Target, a tetratricopeptide repeat protein from Gammaproteobacteria: MDTIIKQAIELRKEAKYQESRDLLATLLDDEKYAAKAHLHIAWSYDNQGKEQQAIEHYVLSLSGVLSSVERFDALFGLASTYRSLGLYAEALSYFEQTK

Starting binder, an antibody Fv: VH: EVQLVESGGGLVQPGGSLRLSCAASGFISDLSLSHWVRQAPGKGLEWIGEISFGSGNTNVHEKFKDRFTISVDKAKNSAYLQMNSLRAEDTAVYYCTRFFLDLDSFGLAEVWGQGTLVTVSS VL: DIQLTQSPSSLSASVGDRVTITCRASESVYSEGGDALQWYQQKPGKAPKLLIYAASILQSGVPSRFSGSGSGTDFTLTISSLQPEDFATYYCQQLYSGPTFGQGTKLEIK

Computed backbone of the complex, before any changes:
Amino acid sequence: MDTIIKQAIELRKEAKYQESRDLLATLLDDEKYAAKAHLHIAWSYDNQGKEQQAIEHYVLSLSGVLSSVERFDALFGLASTYRSLGLYAEALSYFEQTK
Amino acid sequence: EVQLVESGGGLVQPGGSLRLSCAASGFISDLSLSHWVRQAPGKGLEWIGEISFGSGNTNVHEKFKDRFTISVDKAKNSAYLQMNSLRAEDTAVYYCTRFFLDLDSFGLAEVWGQGTLVTVSS
Amino acid sequence: DIQLTQSPSSLSASVGDRVTITCRASESVYSEGGDALQWYQQKPGKAPKLLIYAASILQSGVPSRFSGSGSGTDFTLTISSLQPEDFATYYCQQLYSGPTFGQGTKLEIK
Repeated sequence: MDTIIKQAIELRKEAKYQESRDLLATLLDDEKYAAKAHLHIAWSYDNQGKEQQAIEHYVLSLSGVLSSVERFDALFGLASTYRSLGLYAEALSYFEQTK
Repeated sequence: EVQLVESGGGLVQPGGSLRLSCAASGFISDLSLSHWVRQAPGKGLEWIGEISFGSGNTNVHEKFKDRFTISVDKAKNSAYLQMNSLRAEDTAVYYCTRFFLDLDSFGLAEVWGQGTLVTVSS
Repeated sequence: DIQLTQSPSSLSASVGDRVTITCRASESVYSEGGDALQWYQQKPGKAPKLLIYAASILQSGVPSRFSGSGSGTDFTLTISSLQPEDFATYYCQQLYSGPTFGQGTKLEIK
């Protein structure tokens, strides 16, 4: 299980995002690792700029069993991703007003 | 604005029990974390444990696991610290916290209650 | 548990001074999401107040004269121009493993 997480991290660092997520998905049926897998899936989507999907997985990770640092990481990631999404929405709103 | 109020502190004899409450006012996401921290008179801060408000999962420091239990009531927006088999060294001000995403700033925020004094003495 | 050692234990400084406080962890507190290290200010008779999370990010509403730096095991809180209201005790906290606080640094203003 920890080996799978390590491999998924390396795949994400190599920008092989879908391969990383496919590997992490094999852990989603394991109550012990599902929340951690969701956290790493969220980071994968974040690295691609896919904020909506990242948010979904941060929320799923926070609904499960996490260590203290993993809970912090999930909240921090959620905050950063919402910030990115909020800035995008603000820019779109400004554009619509100037039509 | 988020505010926390602790209650349930007081004087208790060694071996006794107390249940501390931490009620929040204002909006806080179910994704928030609640921590309990204590401070003995004239001493530094000591972490007791935490609970995820959404999942109910707890992490309690090994020092306290046998005597202290943390829980939440989502409907009342409250966290609780149950303390059993109290000892003189448990005399402290007990704080609750909430650590959460602040949607106004898109950053993390943490609020603390005012603290409630627990005195364990014969 | 990861032990946090703050330096100095106390100091005196004048209004306007640049003040630094260090926090050294016995083990790295670096996680995949960043450094799980926080800084707090506590005034006498009051609850602690979060200043900085993730080693370097100011909580909203905290004055910009406060800054945090460092990574891994060595962290610094800096006050760029000390104000009278900065008289307090400062704590670092790690959230990496068995969350612990440093012993505190008491800042007295001359």

The site centres on a largely hydrophobic helical face bearing F72, L75, F76, A79 and Y82, with R71 and a loop from G64 to S67 alongside. Binder residues carry H: or L: for the heavy or light chain, target residues have no prefix, and numbering is sequential along each chain. All structures and outcomes here come from computation, not measurement.

In trial 1, H:D104->T yields a binder predicted to grip the target about as firmly as the starting design, our first running best. Neither side chain makes steady contact from this CDR-H3 position, which probably explains why the charge is dispensable.

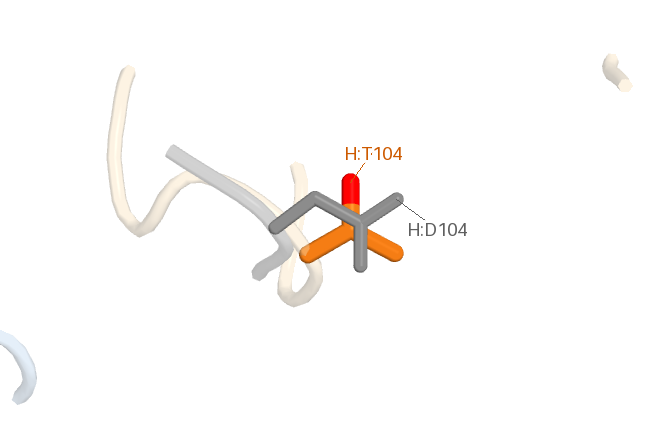
H:D104->T, with the old side chain gray and the new one orange; target residues, blue in these close-ups, are too distant to appear. Each close-up shows one of several predicted models, with close polar atoms joined by dashes; the text counts only contacts that most of the models share.

In trial 2, L:I57->M renders the binder neither more nor less potent in the prediction. Both hydrophobic side chains rest against F76 from CDR-L2. H:L103 also picks up Y82, without evident benefit.

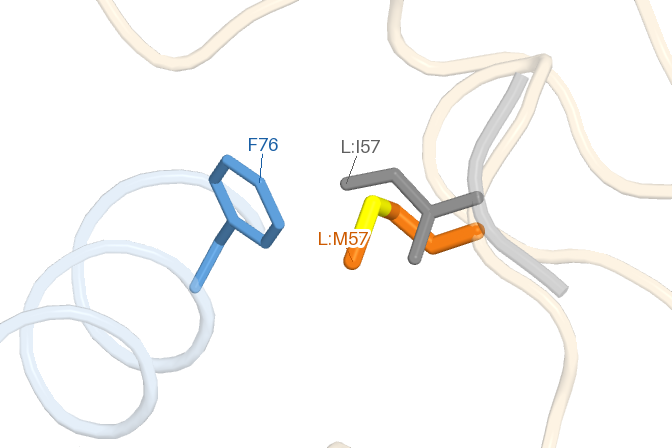
L:I57->M beside target F76.

As a variant of the running best, trial 3's H:S52->F + H:N57->D + L:A54->V is a weaker predicted binder. In CDR-H2, phenylalanine presses against L62 and R71, which serine only grazed. Aspartate trades contact with V65 and a backbone hydrogen bond to R71 for a salt bridge to R71. Valine keeps alanine's partners, F72 and F76. Meanwhile H:E50 loses its own R71 salt bridge and H:F99 leaves L75. These losses may outweigh the gains, but no single mutation can be blamed.

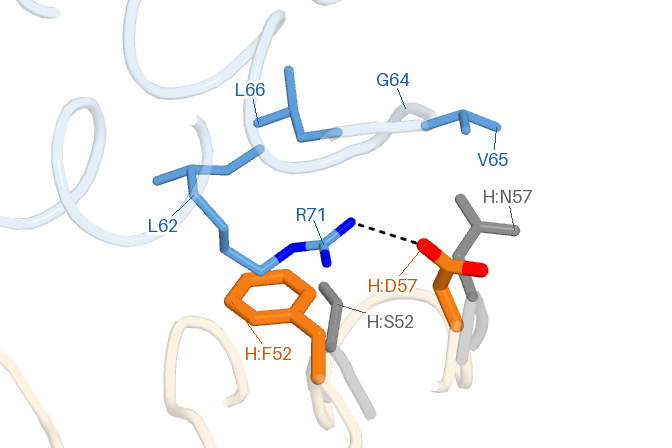
H:S52->F + H:N57->D with target L62, V65 and R71.

With H:L108->I in trial 4, the binder is expected to bind less tightly. Leucine in CDR-H3 spans L75, F76 and A79, whereas isoleucine reaches only L75. Branching nearer the backbone seems to fit this patch poorly.

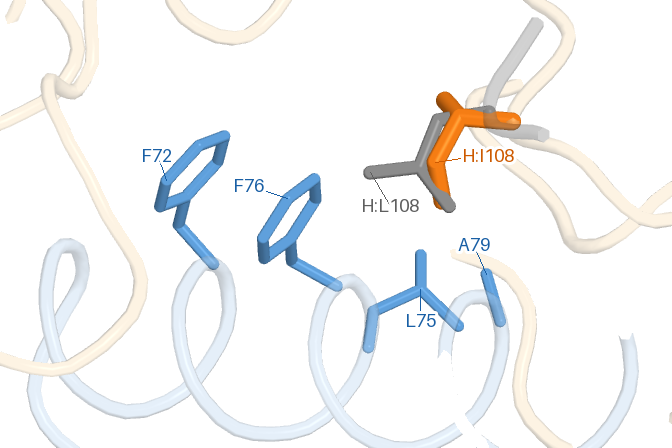
H:L108->I with target F72, L75, F76 and A79.

In trial 5, L:L95->I yields a binder modelled to hold the target about as firmly as the running best. This CDR-L3 residue retains its contact with F72 and its backbone hydrogen bond to V69. L:A36 slips off F72 and L:Y96 off V69, at little apparent cost.

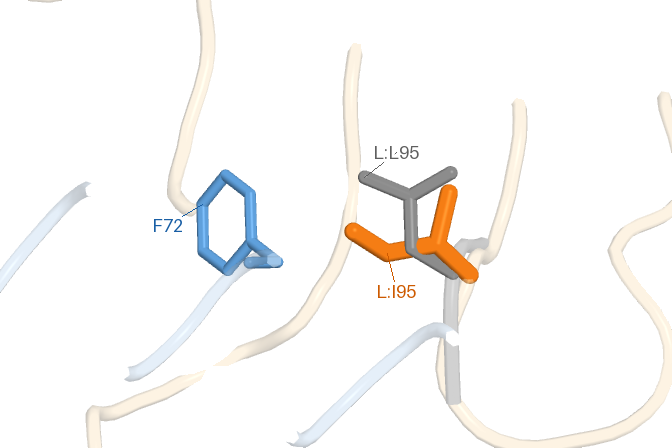
L:L95->I beside target F72.

In trial 6, H:E50->L renders the binder far less potent in the prediction. The CDR-H2 glutamate hydrogen-bonds to S68 and forms a salt bridge with R71. Leucine can do neither, and the variant has no reliable modelled pose, suggesting that these polar interactions anchor the complex.

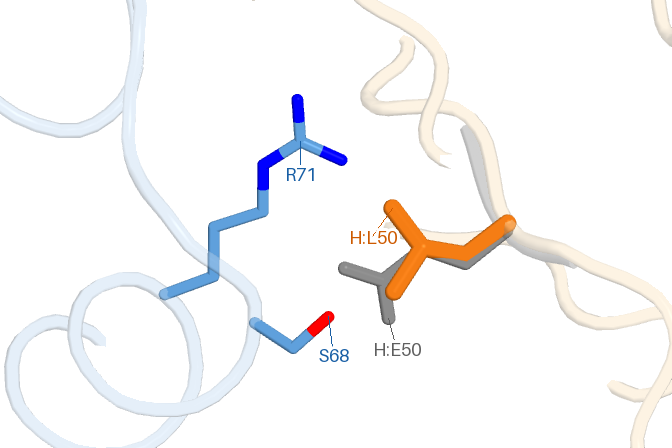
H:E50->L, overlaid on the running best's pose, with target S68 and R71.

Trial 7's variant, H:L31->D, is predicted to be a weaker binder. Leucine in CDR-H1 covers V59 and L62, while aspartate keeps only L62. A shorter, charged side chain is probably a poor match for these nonpolar neighbours.

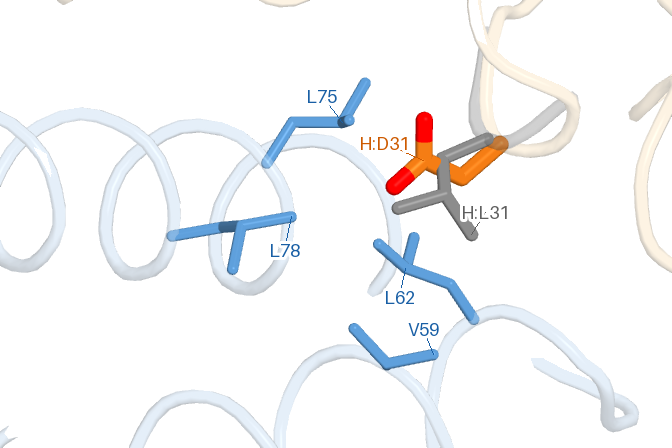
H:L31->D with target V59, L62, L75 and L78.

With L:L95->W in trial 8, binding is expected to be less tight. Tryptophan gives up both the F72 contact and the backbone hydrogen bond to V69, merely brushing S68 and V69. Since isoleucine is tolerated here, bulk is the likely problem.

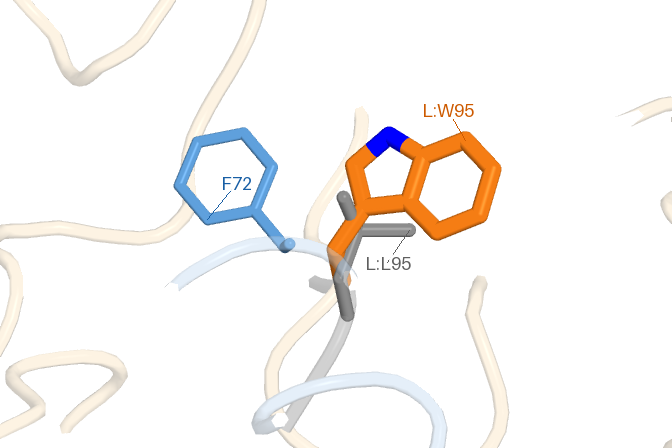
L:L95->W beside target F72.

In trial 9, H:L33->I yields a binder predicted to grip more firmly, and it becomes the running best. Both isomers lie against R71 and L75 from CDR-H1, and H:N59 loses its hydrogen bond to S68. The contacts do not explain the gain.

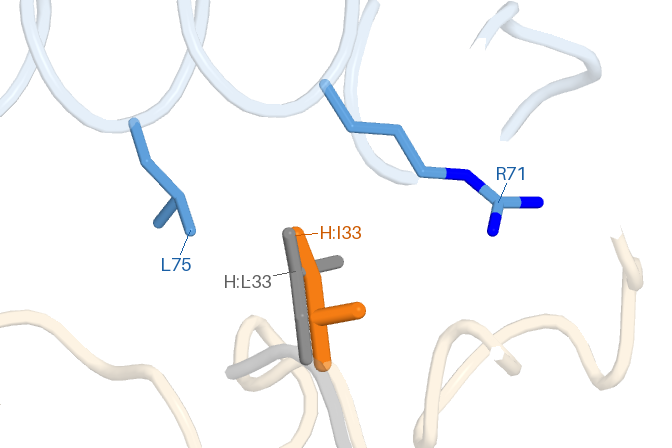
H:L33->I with target R71 and L75.

In trial 10, L:Y53->K renders the binder much less potent, by prediction. This framework tyrosine lies against F76, whereas lysine finds no steady partner, and contacts shift as far away as CDR-H2. A flexible, charged chain apparently cannot replace the ring on this aromatic surface.

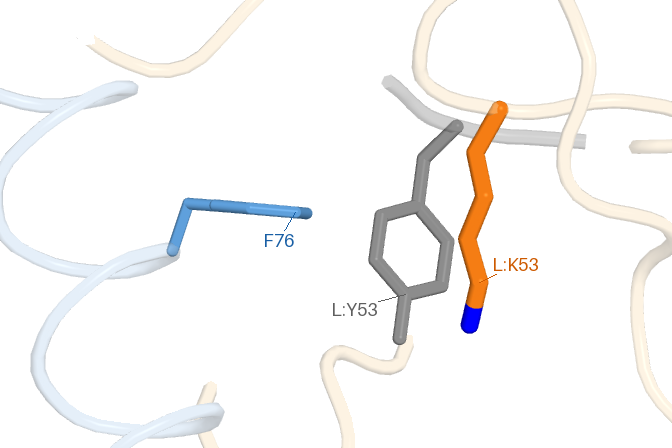
L:Y53->K beside target F76.

As a variant of the running best, trial 11's H:G54->L + H:N59->L + H:D104->T is a stronger predicted binder, and all three mutations are carried forward. In CDR-H2, H:L54 reaches L62 and S63, where glycine made no steady contact. H:L59 exchanges a hydrogen bond to the L66 backbone for packing against S67, S68 and R71. H:T104 still has no steady partner and changed little alone in trial 1, so the added leucine surface is the likelier cause, though neither leucine is tested separately.

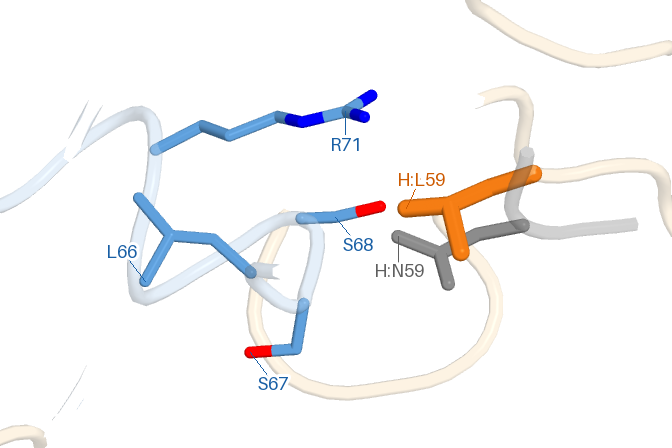
H:N59->L with target L66, S67, S68 and R71.

With H:F106->L in trial 12, the binder is expected to bind about as tightly. Leucine preserves this CDR-H3 position's packing against Y82 and R83, and losing the backbone hydrogen bond to R83 seems to matter little.

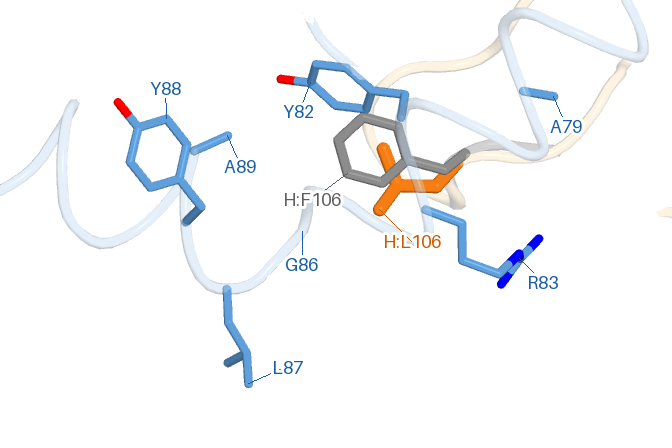
H:F106->L with target A79, Y82 and R83.

In trial 13, H:F106->V yields a binder whose predicted grip roughly matches the running best's. Valine keeps both the packing and the backbone hydrogen bond. Together with leucine, it suggests that a ring is unnecessary here.

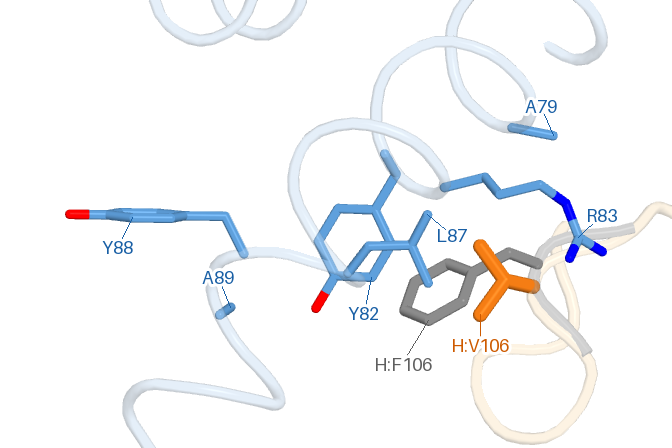
H:F106->V with target A79, Y82 and R83.

In trial 14, L:S31->T leaves the binder's computed potency about the same. The CDR-L1 hydroxyl still hydrogen-bonds to D73, and threonine adds contact with V69 and D73, apparently too little to matter.

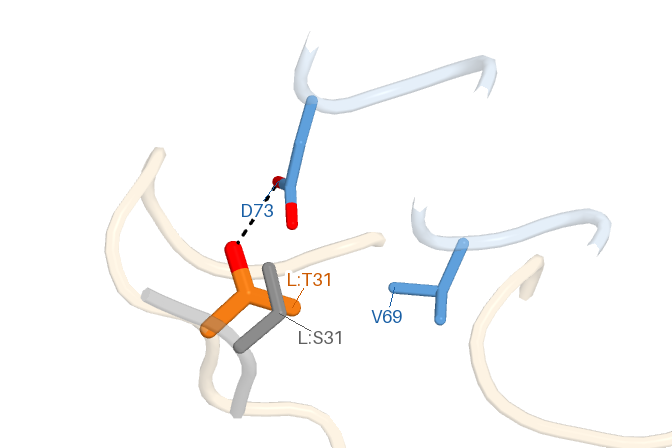
L:S31->T with target V69 and D73.

Trial 15's variant, L:G34->P, is a stronger predicted binder and becomes the running best. Glycine had no steady partner, but proline sets its ring against F72 and F76 and may also stiffen CDR-L1. L:E32 gains contact with I9, L:Y53 with F72 and L:L95 with S68, while L:S31 loses its hydrogen bond to D73.

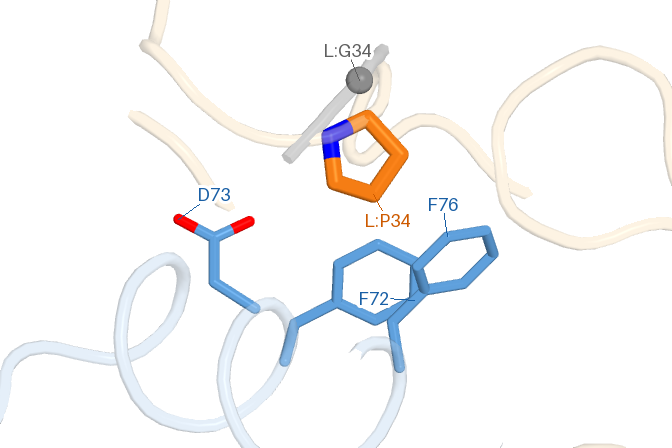
L:G34->P with target F72, D73 and F76.

The overall best carries H:L33->I + H:G54->L + H:N59->L + H:D104->T + L:G34->P. It has a confidently modelled interface and is predicted to bind far better than the start.

Final binder: VH: EVQLVESGGGLVQPGGSLRLSCAASGFISDLSISHWVRQAPGKGLEWIGEISFLSGNTLVHEKFKDRFTISVDKAKNSAYLQMNSLRAEDTAVYYCTRFFLDLTSFGLAEVWGQGTLVTVSS VL: DIQLTQSPSSLSASVGDRVTITCRASESVYSEGPDALQWYQQKPGKAPKLLIYAASILQSGVPSRFSGSGSGTDFTLTISSLQPEDFATYYCQQLYSGPTFGQGTKLEIK

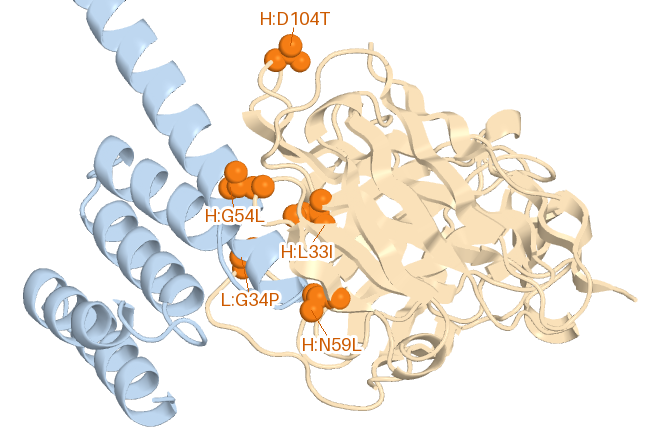
The whole final complex, with the target pale blue, the binder pale orange and side chains that differ from the start as orange spheres.

For this target, the predictions favor well-fitted nonpolar cover of F72, L75, F76 and A79: leucine at H:108, tyrosine at L:53, proline at L:34 and a medium aliphatic side chain at L:95. Around R71 and S68 they favor glutamate at H:50 as a polar anchor, with isoleucine at H:33 beside R71. Toward V59, L62 and the neighbouring loop, they favor leucine at H:31 and, as tested jointly, at H:54 and H:59. Positions H:104, H:106, L:31 and L:57 tolerate the substitutions tried.

The changes to avoid, on these predictions, are replacing the H:50 glutamate with a hydrophobic residue, putting charge against the nonpolar surfaces facing H:31 and L:53, branching near the backbone at H:108, and placing a bulky ring at L:95.